Student: The target is a NUDIX domain-containing protein from the Terrabacteria group: MFIVNVEGAIRKDGRWLLIRRGAAEEHAAGTLALVGGKVETQGAESSILELTLRREIAEEVGVSVARDMRYAHSTSFVTDRGAPVVNVVFACFWESGEAFAASPDEVAELVWLTTEEALRRPDVPEWTRDSLKRAEEALVGLNGQAGRL

The starting minibinder is: DDDFFDRLLRALEDFLKHFEKMLQKFLKRARRGRGDFEQFLRRARAIFQFYVDELRRGRLPALR

All structures and binding changes here are computational predictions, not measurements. What does the binder mutation K21H do?

Tutor: K21, in helix 1, has no assignable partners because the starting design lacks a reliable docked position. The candidate ranks about the same. Histidine leaves the docking unresolved, so the start remains our template, the design we build on.

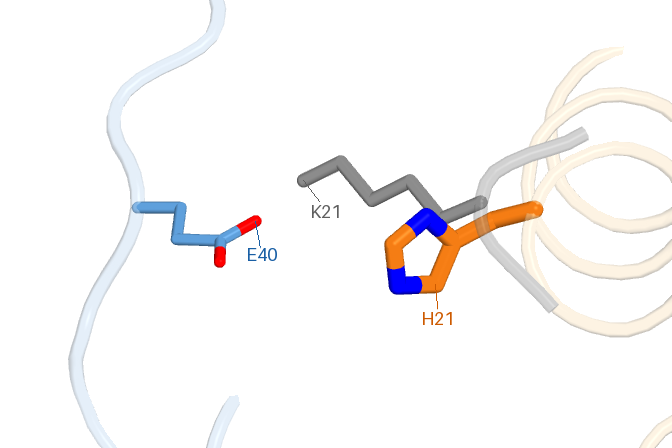
K21H is shown near target E40, with the old side chain gray, the new one orange and the target's residues blue. These views use one predicted model apiece and draw its polar contacts as dashes; the text goes by what most predictions agree on, which may be fewer bonds.

Student: What about R10N/G58E/R59M?

Tutor: R10 is in helix 1, and G58 and R59 are in helix 2, all without dependable contacts. Predicted affinity is essentially unchanged. The binder still has no clear placement, and the template stays.

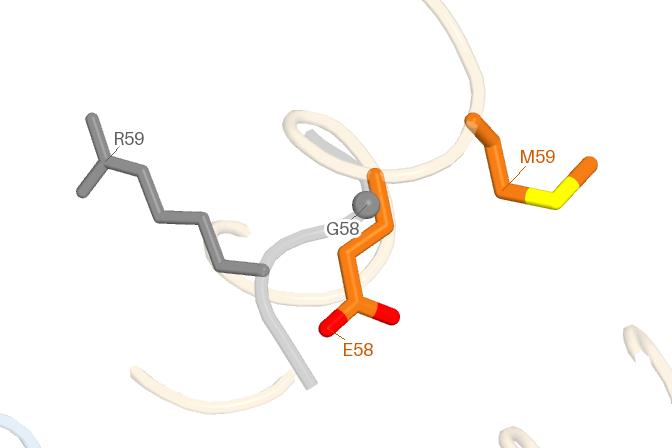
R59M and G58E are shown with the old binder laid onto the new pose and no target residue close enough to draw.

Student: And H18R?

Tutor: H18, in helix 1, likewise has no defined partner. This candidate scores above the template and replaces it. The binder now docks convincingly, with R18 forming salt bridges to target E40 and E59 and resting against target R55 despite their like charges. Arginine's reach and dependable positive charge probably suit those glutamates.

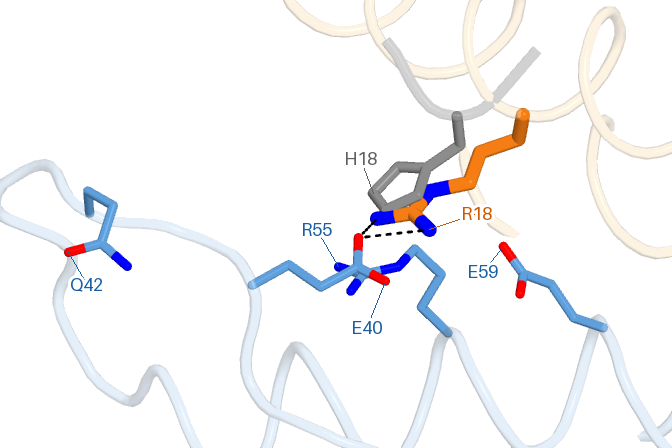
H18R is shown with target E40, Q42, R55 and E59.

Student: How does Y51W fare?

Tutor: Y51, in helix 2, only grazes target R55. Predicted affinity falls with tryptophan, and the docking becomes uncertain. The larger ring may fit poorly, though such a marginal contact explains little.

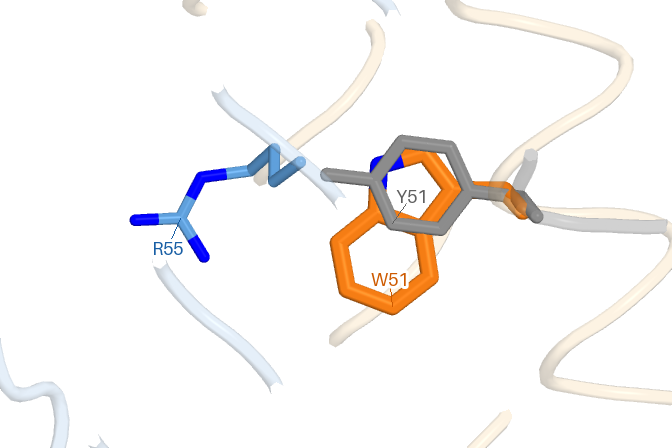
Y51W is shown with target R55.

Student: What happens with Q39W/R43I/Y51W?

Tutor: All lie in helix 2. Q39 rests on target F100, while R43 hydrogen-bonds to the backbone of target E59 and touches F100 and A102. Y51 brushes target R55. The candidate ranks far lower, with no trustworthy placement. Since Y51W alone costs less, Q39W, R43I or both probably add harm.

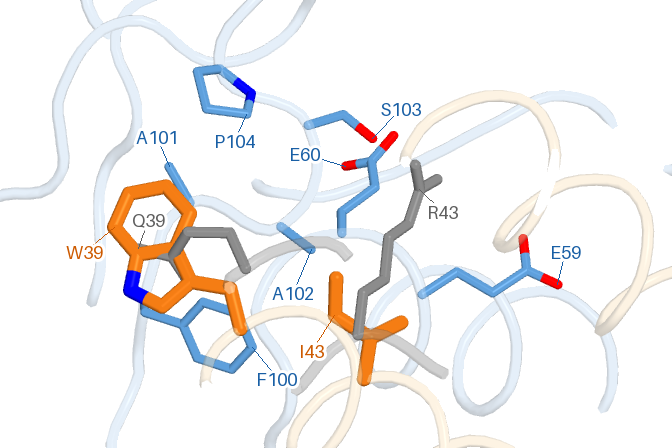
R43I and Q39W are shown with target E59, E60 and F100 through P104.

Student: And R43Y/F50E?

Tutor: R43 meets the target's E59 backbone, F100 and A102. F50, also in helix 2, lies against target R54, R55 and A58. The pair is predicted to impair binding greatly, and no clear interface remains. Replacing an aromatic surface with a carboxylate may spoil the packing, but the bulky tyrosine could also be responsible.

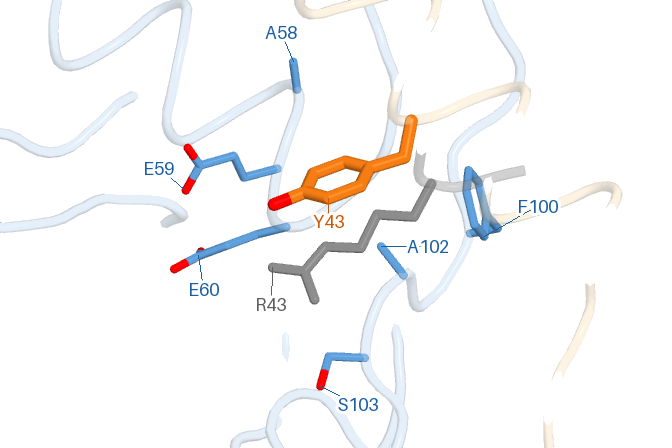
R43Y is shown with target A58, E59, E60, F100, A102 and S103.

Student: What does R42W do?

Tutor: R42, in helix 2, hydrogen-bonds to the backbone of target E98 and leans on F100. This candidate scores below the template and cannot be placed reliably. Tryptophan offers a packing surface but probably cannot reproduce arginine's hydrogen-bond geometry.

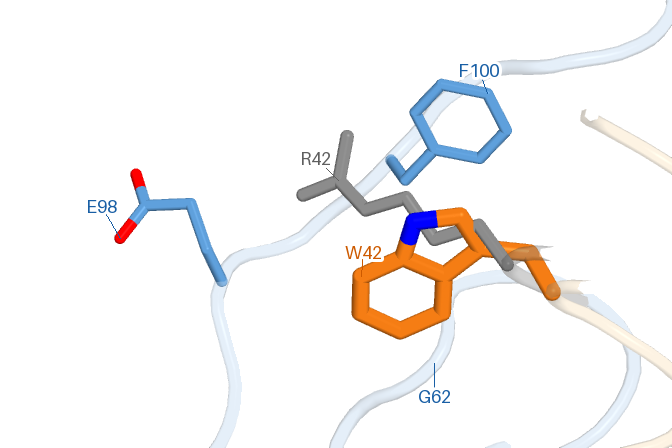
R42W is shown with target G62, E98 and F100.

Student: How about R32K/Q39R?

Tutor: R32, in helix 1, has no lasting target contact, and Q39 touches target F100. Predicted affinity rises, so both mutations join H18R in the template. K32 stays unengaged, while R39 spreads across target F100, A102 and P104 and hydrogen-bonds to the A101 backbone. This fuller fit along the loop is the likely reason, although neither mutation is tested alone.

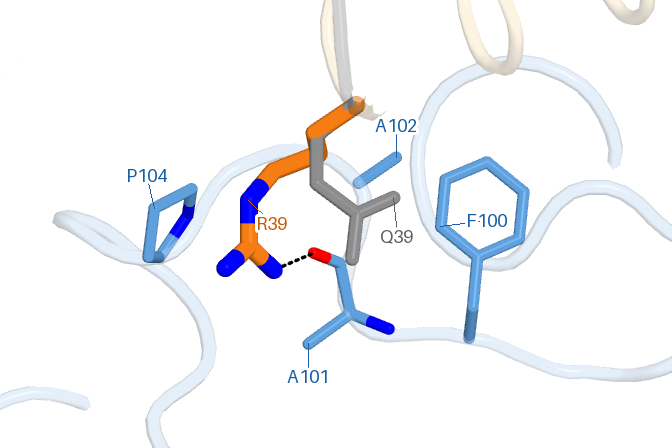
Q39R is shown with target F100, A101, A102 and P104.

Student: What comes of R64Q?

Tutor: R64, in the binder's terminal loop, has no persistent target partner. The candidate scores about level with the template, which stays. Glutamine finds no partner either, suggesting this position matters little to the interface.

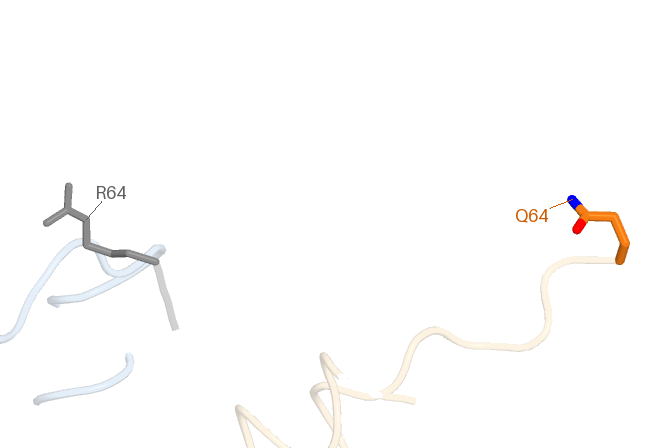
R64Q is shown with the old binder laid onto the new pose and no target residue near enough to draw.

Student: And R42S?

Tutor: R42 still holds the target's E98 backbone and lies against F100. With serine, predicted affinity falls sharply and the docking is no longer well defined. Serine is probably too short to supply either interaction.

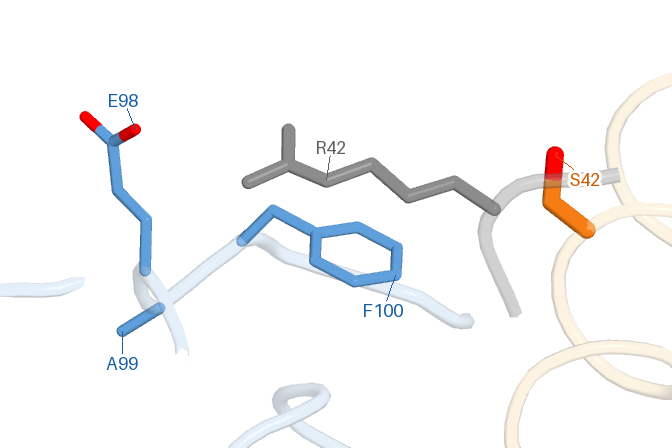
R42S is shown with target E98, A99 and F100.

Student: What about E54R?

Tutor: Binder E54, in helix 2, touches target L51 and forms a salt bridge with target R54. The candidate scores far below the template. The new arginine keeps the L51 contact but loses the bridge, so the likely cost is swapping attraction for repulsion beside a positive target residue.

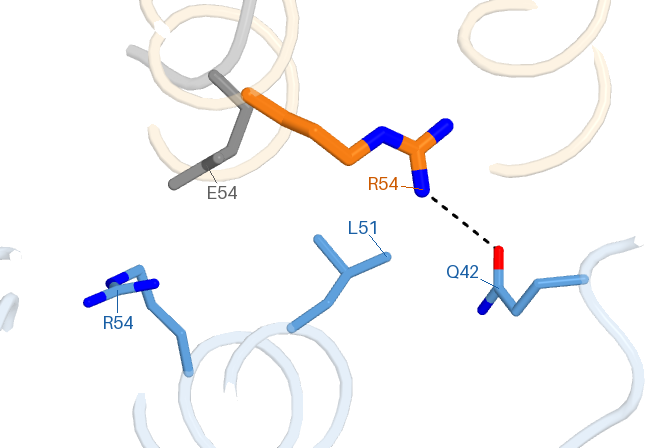
Binder mutation E54R is shown with target Q42, L51 and R54.

Student: How does R18E/R42W/I47H do?

Tutor: R18 pairs with target E40 and E59, R42 meets target E98 and F100, and I47, in helix 2, rests against target E59. This combination is predicted to impair binding severely, leaving no dependable pose. A glutamate at 18 would plausibly repel the acidic patch, and R42W is unfavorable alone in an earlier template, but each mutation's share is unknown.

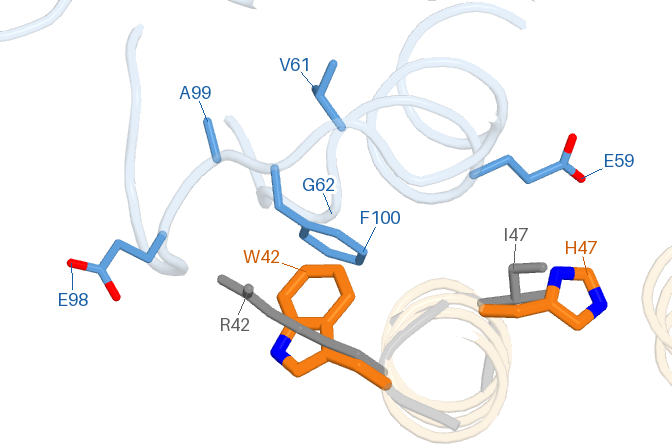
R42W and I47H are shown near target E59, G62, E98 and F100, with the variant laid onto the earlier design's pose.

Student: And D14K?

Tutor: D14, in helix 1, makes only glancing contact with target Q42. Predicted affinity holds about steady, so the template keeps aspartate. K14 does gain a salt bridge to target E45. The contacts don't explain why that brings no benefit, though exposed charge pairs often add little because water competes for them.

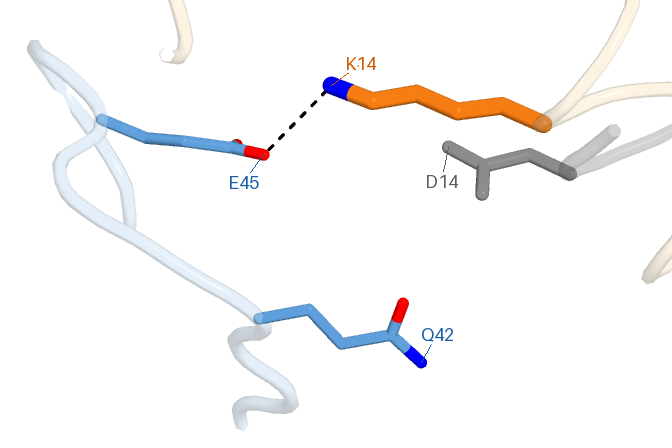
D14K is shown with target Q42 and E45.

Student: What happens with R42V?

Tutor: This replaces the arginine that reaches the target's E98 backbone and F100. The candidate ranks far lower, and its placement is uncertain. Valine's side chain cannot hydrogen-bond. Together with tryptophan and serine, it suggests that this site needs both reach and a well-aimed hydrogen-bond donor.

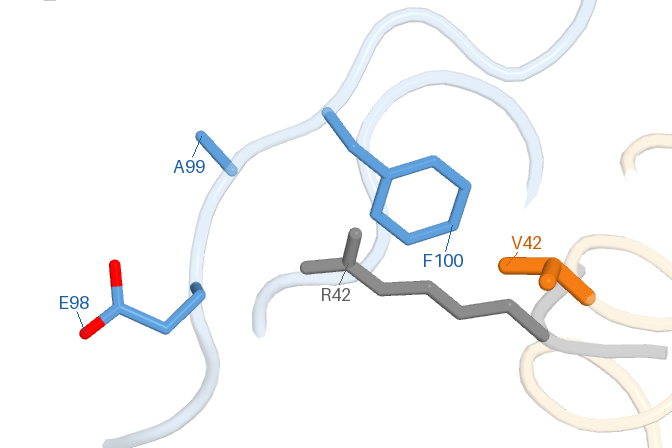
R42V is shown with target E98, A99 and F100.

Student: How about D14L/I47M/R59N?

Tutor: D14 skims target Q42, and I47 contacts target E59. Binder R59 lies against target R67, close to the like charges of that residue and target R54. The candidate scores below the template. L14 has no steady partner, M47 keeps the contact with target E59, N59 hydrogen-bonds to target R67, and binder R43 gains a salt bridge to target E59. These seemingly reasonable contacts don't account for the decline.

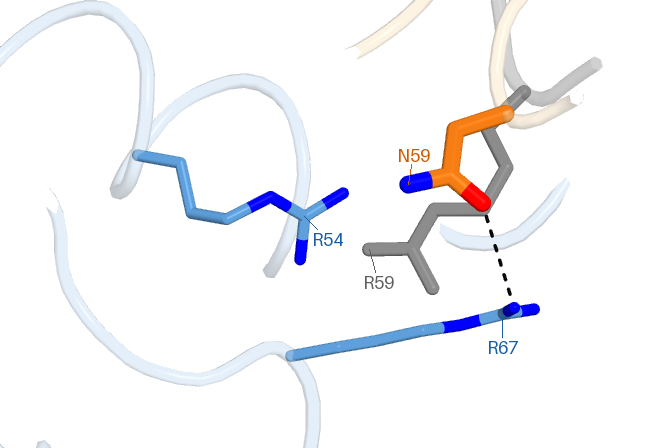
R59N is shown with target R54 and R67.

Student: What does R43G/R57A/P61E do?

Tutor: All are in helix 2. In this template, R43 hydrogen-bonds to the target's E59 backbone, forms a salt bridge with E60 and touches A102. R57 pairs with target E95, and P61 rests on target E45 and L51. The combination is predicted to improve binding and becomes the template.

G43 just brushes target F100, A57 sits against target R67, and E61 has no lasting contact. Meanwhile, in helix 1, K25 gains contact with target E106, and R29 with target P104 and D105. Removing long side chains may let the binder settle differently against that loop, but no single mutation can take the credit.

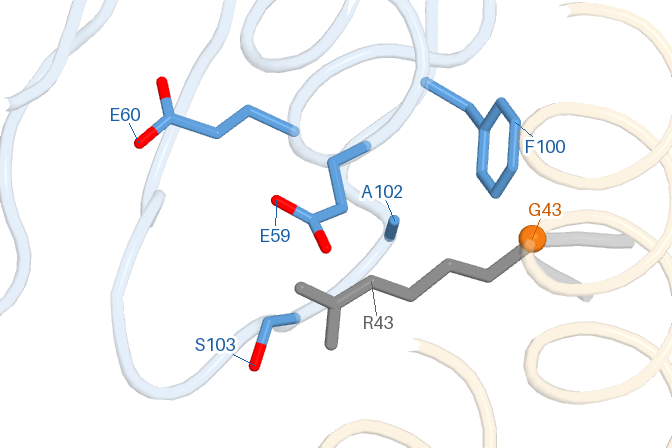
R43G is shown with target E59, E60, F100, A102 and S103.

Student: Which design is best overall?

Tutor: The one carrying H18R/R32K/Q39R/R43G/R57A/P61E ranks far higher than the start and has a confidently predicted interface: DDDFFDRLLRALEDFLKRFEKMLQKFLKRARKGRGDFERFLRGARAIFQFYVDELRAGRLEALR

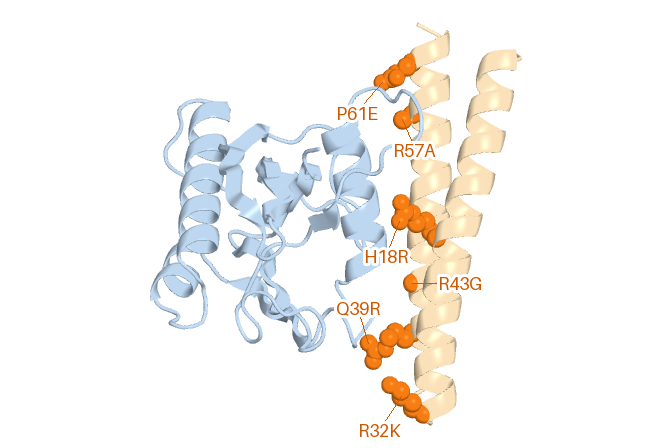
The whole final complex is shown with the target pale blue, the binder pale orange and side chains that differ from the start as orange spheres.

Student: So what does this target want from a binder?

Tutor: The predictions favor long, positive side chains on helix 1 facing the target's acidic residues. R18, bridging to target E40 and E59, has the most direct support. Binder R10, K25 and R29 add salt bridges to target E45, E106 and D105, respectively.

On helix 2, they favor arginines at 39 and 42, which lie against target F100 and hydrogen-bond to the nearby backbone. Nonpolar side chains follow: A46 against target G62, I47 against target E59, F50 across target L51, R54 and R55, and A57 against target R67. Position 54 is best kept acidic, pairing with target R54 and R67.

The predictions disfavor tryptophan, serine or valine at binder position 42, tryptophan at 51 and arginine at 54. Glutamate at 18 or 50 and bulky hydrophobic residues at 43 are also suspect, while glycine at 43 is accommodated, though that evidence comes only from combined mutations.